# Designing a minibinder for a PF0610-like zinc beta-ribbon protein

The target is an archaeal PF0610-like rubredoxin-like zinc beta-ribbon domain-containing protein.

Target sequence: MTRCRDIIELLSKQAMTLRELAEWFHADTKELLIDLEHISQIIKPGKLVMDPSVCRTCGYVFKDRENRRRPSKCPKCKAEKVSEPVFSIEI

Starting binder: SMYKRLKKAIYELVDELKKVFGNKLDDQLDYARDEVLKLPNQDPEKPVTEFEFKVLLKMVKGYAVDAAKDYGLDKEKVKKVHKKVAKNN

Predicted starting complex, target first:
């Protein structure tokens, strides 16, 4: 898919959130989640990197998450102020 | 429709996981189901494909794995149930 190639090129040059990708491509975040999963399965060499979300209230880091959407609630303190994960591609 | 097939599979996954974890993750599993079901649209010009079906079902599994880890529960049970549900659908 042409958009997937464009996403790969962009994320190789800079780190971006889902919201930033949606604005760049004028696309629905739903479509981009599917695109990112597709990219994660096909990209070689290299890998799709997700810098984890962090709870803004208590500092809990959402390590090793399988889901790429922003968590709505911190499991430690129950706050709903969780940062967006940031995506990039490392070769 | 492919949406109906997807919805059926996701409800089956969530319901089975609720049983496996003795209702300890019900809220988290309901959240996962509801959030993923918001992702596909029913636009006739953009139907759910077989690839998208697999991706979306796997996303519910991912939410459930993350929830199990957060509550100190066995995430491998999630993976086993996901494989079974995916095979059956």

Every structure and binding effect described here is inferred by computation, and none has been observed experimentally.

## Binder helix 3 along the target surface

The predicted binding call for Y63E+D66K+K79R is a large loss against the starting design, our baseline. The binder's Asp66 normally forms a salt bridge with target Arg65 and hydrogen bonds to the backbone of Glu66 and Asn67. Its Tyr63 lies against Asn67, while Lys79 in helix 4 grazes Glu66. The variant finds no reliable placement. Reversing the charge beside Arg65 is a plausible cause, though it is not tested alone here.

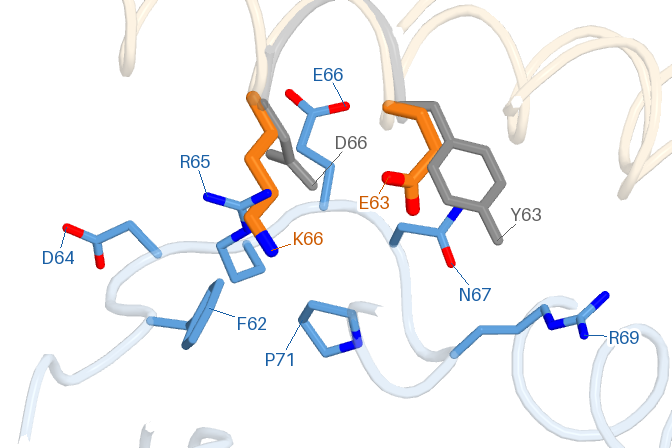
D66K and Y63E near target Arg65, Glu66 and Asn67, overlaid on the earlier pose, with old side chains gray, new ones orange and target residues blue. Dashes in these pictures mark polar contacts in a single prediction; the description keeps to bonds found in a majority of the models.

If we introduce K61H+D66N, we see much looser predicted binding. The binder's Lys61 pairs with target Glu66, a job for which a shorter, mostly neutral histidine is poorly suited. Asparagine keeps the shape of binder Asp66 but lacks the charge that attracts target Arg65. Either change could explain why the model cannot settle on a complex.

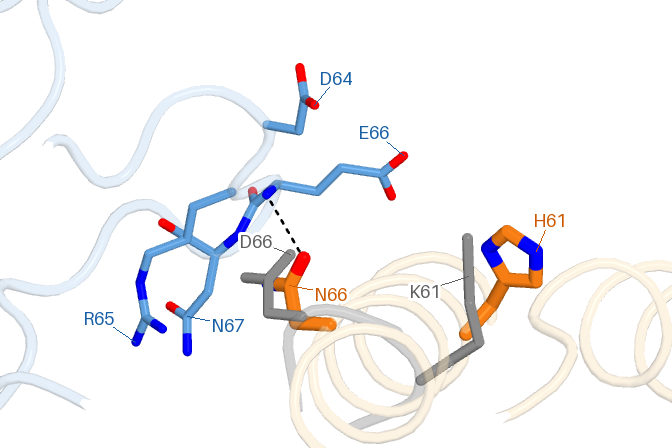
D66N and K61H beside target Asp64, Arg65, Glu66 and Asn67.

For V55I+G62L+K69A, predicted binding heads sharply downward. In the baseline, binder Val55 rests on target Glu37, Gly62 skims Glu66, and Lys69 donates a hydrogen bond to the backbone of Asp64. Added bulk at 55 and 62 may crowd the interface, and alanine cannot replace that donor. With no dependable pose, we cannot separate these effects.

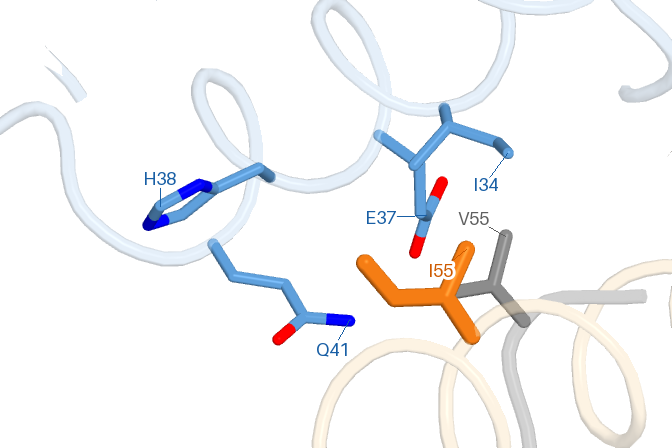
V55I among target Ile34, Glu37, His38 and Gln41.

The computed call for E52A+K61N is a loss. Alanine shortens binder Glu52, which leans on target Ile34, and asparagine removes the charge that binder Lys61 offers target Glu66. The variant's placement is uncertain, and neither substitution can be singled out.

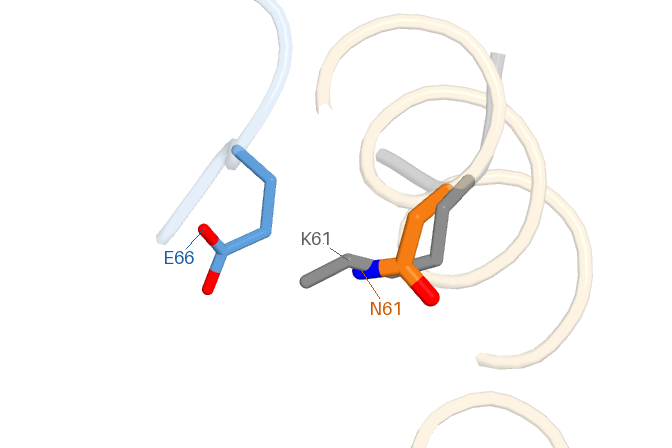
K61N beside target Glu66.

With D66W alone, we expect much weaker binding. No convincing pose remains, and this time one substitution is responsible. The small carboxylate of binder Asp66 can both pair with target Arg65 and accept hydrogen bonds from the loop backbone. Tryptophan's large, neutral ring cannot reproduce that arrangement, which probably explains the loss.

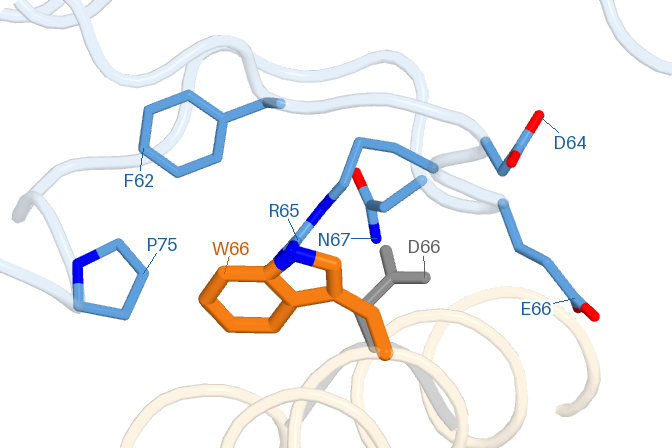
D66W overlaid on the earlier pose, near target Asp64, Arg65, Glu66 and Asn67.

## Helix 2, the following loop and helix 3

For L39E+F51Q, predicted binding moves neither up nor down. Binder Leu39, in helix 2, nestles against target Lys30 and Leu33, whereas Glu39 puts a negative charge near target Asp28. In helix 3, Gln51 keeps Phe51's contact with target His38 and adds a hydrogen bond to it. A penalty and a benefit may be cancelling, or both may be small. The baseline stays.

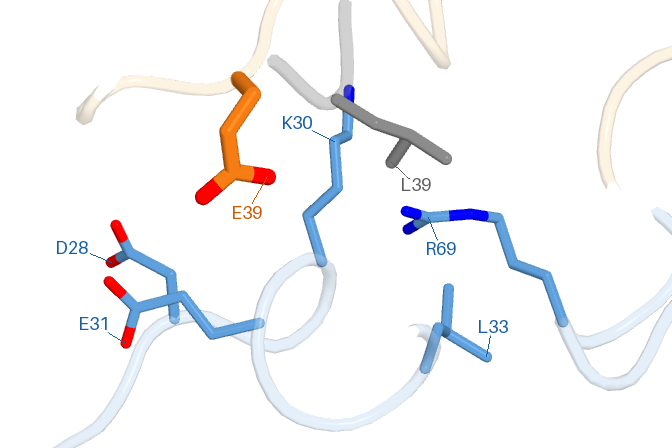
L39E near target Asp28, Lys30 and Leu33.

The predicted call for K46Q+K61H is essentially no change. Binder loop position 46 has no lasting target contact as either residue, and His61 gives up the salt bridge to target Glu66. Elsewhere, binder Leu39 gains contact with target Ile34 and Met59 with Glu37, while the Lys58 bridge to Glu37 and the Asp70 contact with Pro75 disappear. We keep the baseline. Since His61 is tolerated here, D66N becomes the likelier culprit in K61H+D66N.

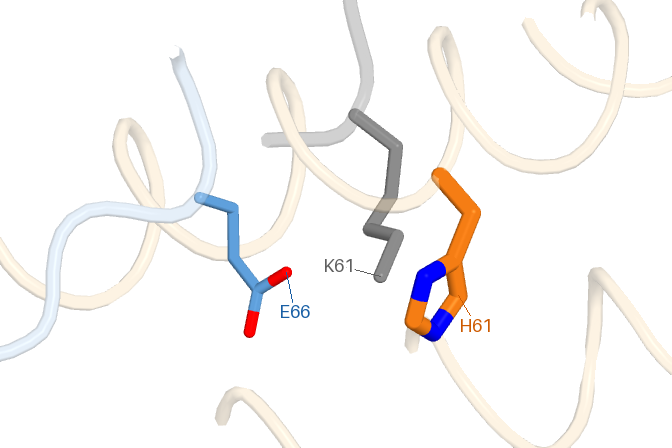
K61H beside target Glu66.

If we introduce K46R, predicted binding loosens. The substitution preserves the charge of a binder loop residue that has no stable partner on the target, yet the complex can no longer be placed with confidence. The contacts do not explain this.

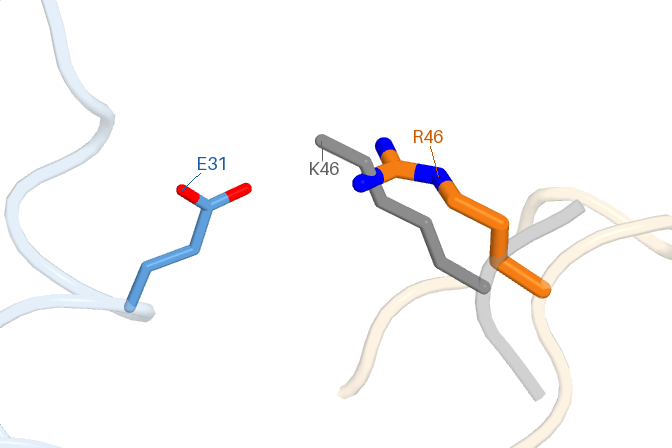
K46R overlaid on the earlier pose, near target Glu31.

For D43S, predicted binding moves upward, and the variant becomes the baseline. Neither aspartate nor serine at this binder loop position touches the target consistently, so no direct contact accounts for the gain. Removing a negative charge might change the loop's shape or its approach to the target.

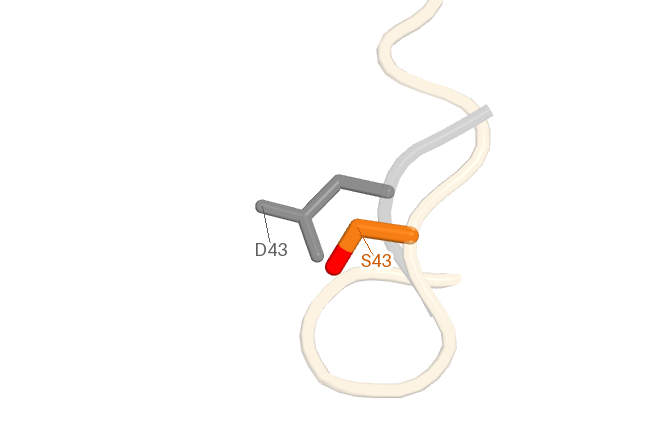
D43S, with no target residue close enough to be drawn.

## The middle of helix 3

The computed call for K58R+V65I is a large loss. Binder Lys58 lies along target Glu37 and forms a salt bridge with it, while Val65 sits against target Glu66. Both substitutions conserve the chemistry but add bulk, and the pose becomes unreliable. A tight fit at either site could be the reason.

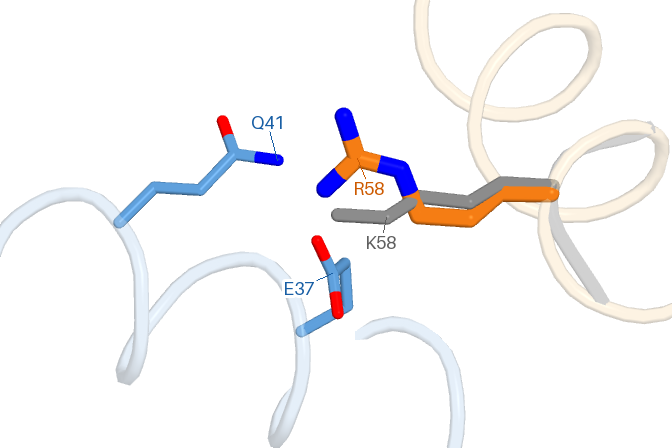
K58R overlaid on the earlier pose, near target Glu37 and Gln41.

With V65E, we expect far looser binding. The binder's small, neutral valine touches target Glu66, so the substitution would bring like charges together. Repulsion is a reasonable explanation, although there is no trustworthy pose in which to check it.

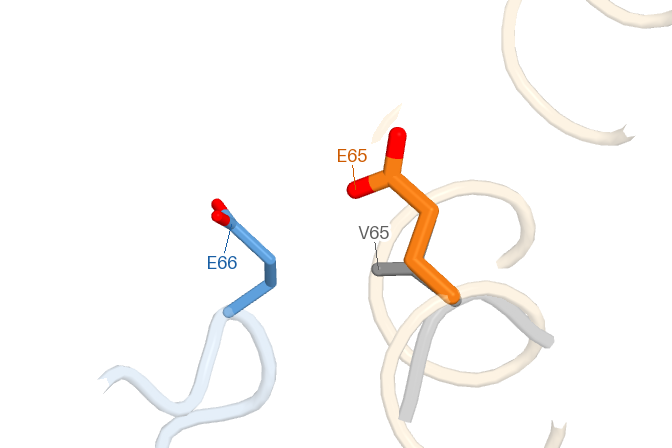
V65E beside target Glu66.

For M59K+D66W, predicted binding falls steeply and no clear placement emerges. Binder Met59 covers target Leu33 and Ile34, a hydrophobic patch where burying lysine's charge should be costly. However, D66W already disrupts the model by itself, presumably through lost bonds to the target loop, so we learn little about Lys59.

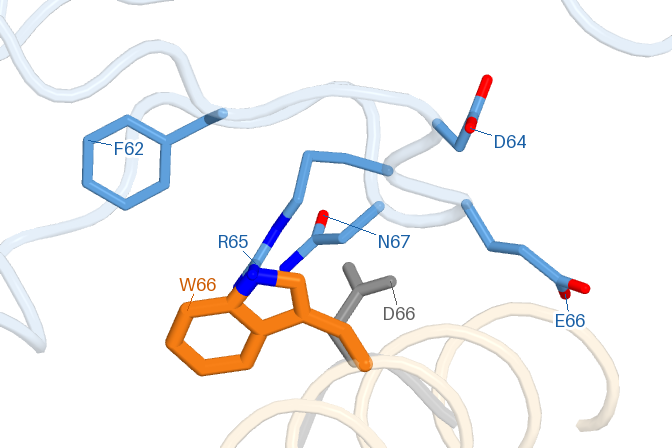
D66W overlaid on the earlier pose, near target Phe62, Arg65, Glu66 and Asn67.

## Around the loop between helices 2 and 3

The predicted call for P40L+F51Y+G62D is a large gain, and all three substitutions enter the baseline. Binder Tyr51 keeps phenylalanine's contacts with target Ile34 and His38, and adds hydrogen bonds to Gln41 and the His38 backbone. Leu40, like the proline in helix 2 before it, only brushes target Lys30. Asp62 makes fuller contact with target Glu66 than glycine does, despite their like charges.

Elsewhere, binder Tyr31 settles against target Ser72, and Leu39 against Thr29 and Leu33. The binder's Lys61 loses its bridge to Glu66, and Tyr63 eases away from Asn67. The new tyrosine hydroxyl is an appealing explanation for the gain, but no variant isolates it.

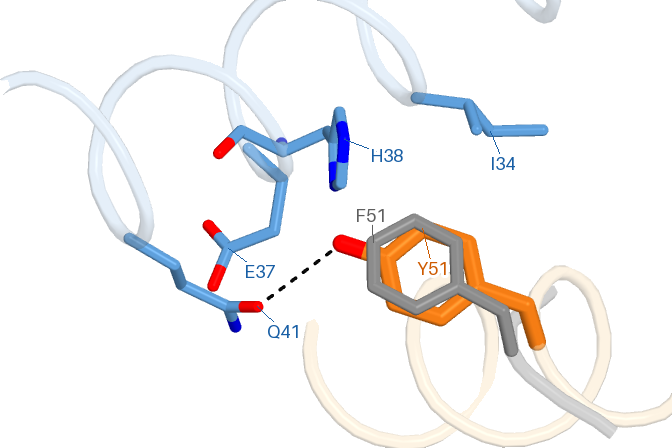
F51Y among target Ile34, Glu37, His38 and Gln41.

If we introduce S43P, predicted binding holds steady, so the baseline keeps serine. Proline gives up binder Ser43's light touch on target Asp28 and Lys30. The neighboring Gln42 also loses its contact with Asp28 and its hydrogen bond to the Lys30 backbone, while binder Tyr63 returns to target Asn67. These loop contacts appear dispensable or readily offset.

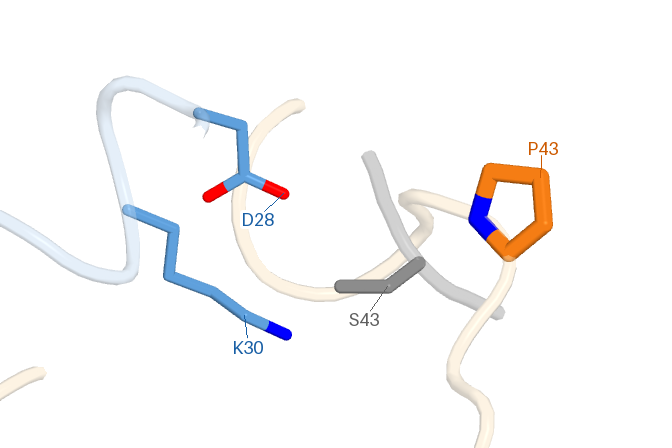
S43P near target Asp28 and Lys30.

For K46R+Y51N+V65L, predicted binding drops sharply, and the binder adopts a different pose. In the baseline, its Lys46 now bridges to target Glu31. Arg46 instead pairs with target Asp6 and Glu9, close to the like-charged Arg5. Binder Asn51 meets target Lys13 in place of tyrosine's site at Ile34, His38 and Gln41, and Leu65 has no counterpart to valine's contact with Glu66. Losing the ring may matter, but any of the substitutions could contribute.

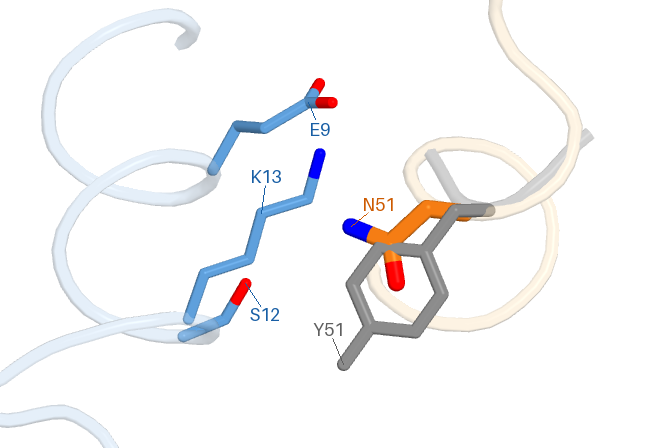
Y51N with the old binder overlaid on the new pose, near target Glu9, Ser12 and Lys13.

## Contacts from helices 2 and 3 with the target's helix and loop

The computed call for E35Q+M59V+V65A is a large loss, again with a changed pose. Binder Glu35, in helix 2, forms a salt bridge with target Arg69, but neutral Gln35 merely grazes Ile42. Binder Val59 meets target Ile43 where methionine meets Leu33, and Ala65 loses touch with Glu66. Removing a charge and shrinking hydrophobic side chains may together unseat the binder.

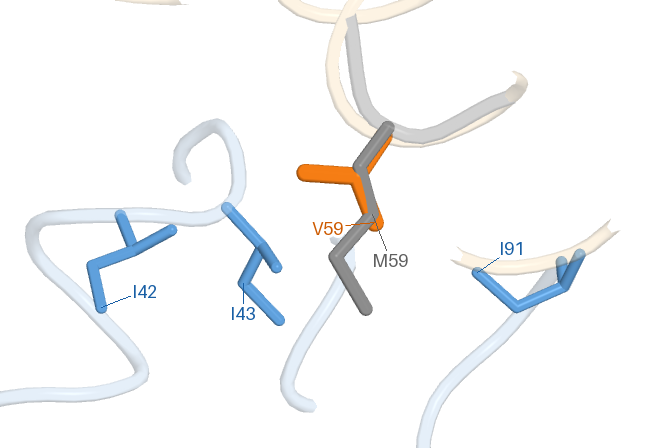
M59V with the old binder overlaid on the new pose, near target Ile42, Ile43 and Ile91.

With E35Q+Y63A, we expect much weaker binding. The binder shifts, leaving Gln35 at the edge of target Gln41 and Ile42 with no bridge to Arg69. Binder Ala63 lacks even tyrosine's slight contact with target Asn67. Both variants containing E35Q change pose, which suggests that the salt bridge helps orient the binder, although neither tests it alone.

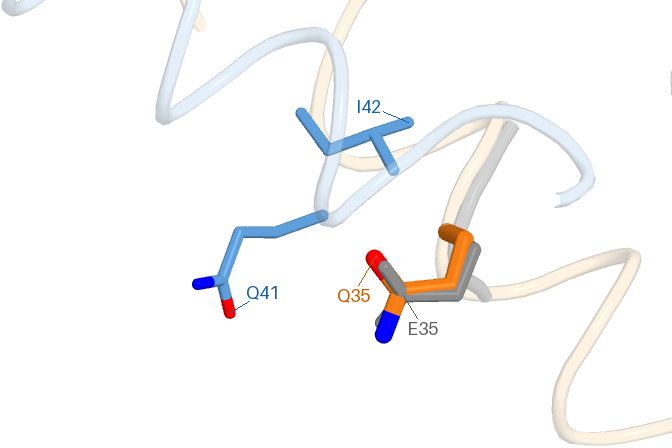
E35Q with the old binder overlaid on the new pose, near target Gln41 and Ile42.

For S43L+D66N, the predicted direction is steeply downward, with no secure pose. Leucine adds bulk where binder Ser43 skims target Asp28 and Lys30. Asn66 again removes the charge facing target Arg65, from a residue that also bonds to the loop backbone. Given the other results at binder position 66, that change is the stronger suspect.

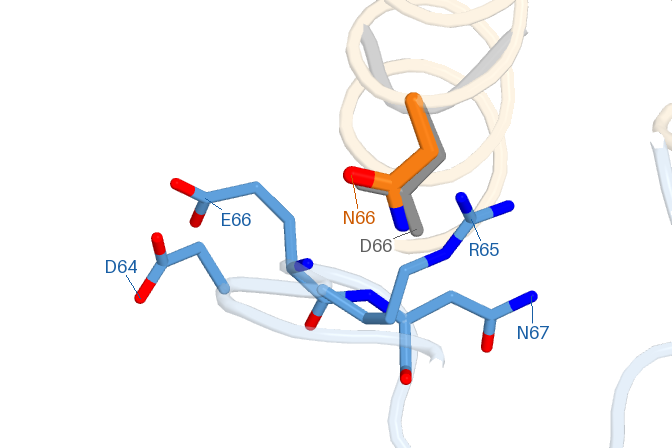
D66N overlaid on the earlier pose, near target Asp64, Arg65, Glu66 and Asn67.

The predicted call for E52A+M59I is a gain, and both substitutions are carried forward. Binder Ala52 gives up glutamate's salt bridge to target Lys30 and keeps only a faint contact with Ile34. Ile59, like methionine, rests on target Leu33. Meanwhile, the backbone of binder Gln42 gains a hydrogen bond to Lys30, and binder Tyr63 lies against target Asn67 and hydrogen bonds to Arg69. The pair may let the helix seat better, but the credit cannot be divided. E52A also appears in the weaker E52A+K61N variant, so its partner or background seems to matter.

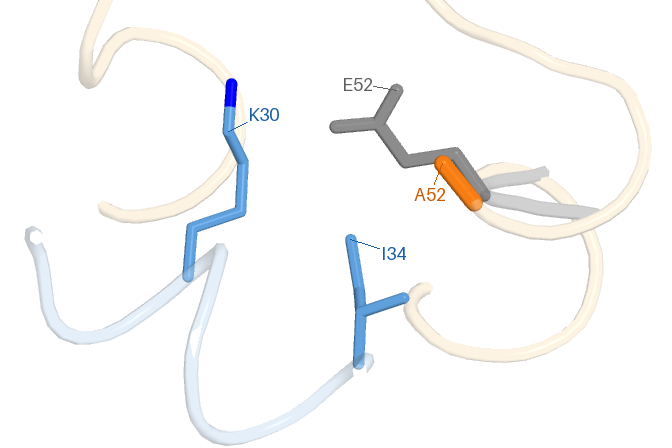
E52A beside target Lys30 and Ile34.

## The whole interface

The best design combines P40L+D43S+F51Y+E52A+M59I+G62D. Its interface is modelled with confidence, and it is predicted to bind far better than the starting design.

Final binder: SMYKRLKKAIYELVDELKKVFGNKLDDQLDYARDEVLKLLNQSPEKPVTEYAFKVLLKIVKDYAVDAAKDYGLDKEKVKKVHKKVAKNN

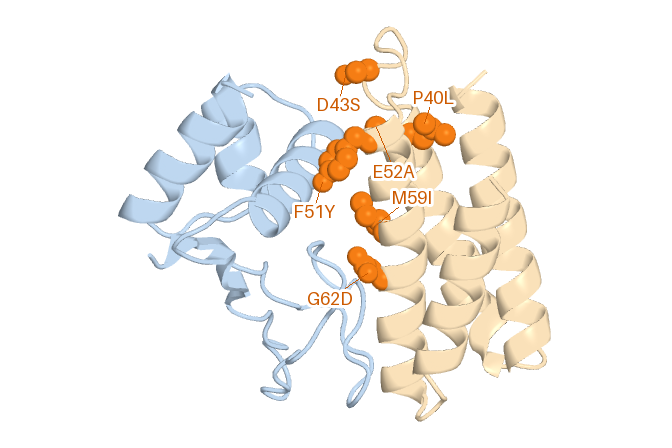
The final complex, with the target pale blue, the binder pale orange and side chains that differ from the start shown as orange spheres.

At the target loop from Asp64 to Arg69, the predictions favor acidic partners for the arginines. Binder Asp66 has the strongest support: it pairs with Arg65 and bonds to the backbone, and every variant replacing it fares far worse. Binder Asp70 also pairs with Arg65, and Glu35 with Arg69. Facing target Glu66, valine is preferred at binder position 65, although the alternatives other than glutamate come only in combinations.

Along the target helix, the predictions favor hydrophobic side chains at binder positions 55 and 59, against Ile34 and Leu33, with Lys58 pairing with Glu37. Tyr51 offers both a ring for Ile34 and His38 and a hydroxyl within reach of Gln41. Leu39 adds contact around target Lys30 and Leu33, though it proves replaceable in one combination. Near target Asp28, serine is favored over aspartate at binder position 43, and proline does about as well as serine.

The predictions argue against neutralizing, reversing or enlarging binder Asp66, and against glutamate at 65 or arginine at 46. They also suggest keeping Glu35. Salt bridges are not all equally valuable, since those from binder Lys61 and Glu52 both disappear in variants predicted to bind more tightly.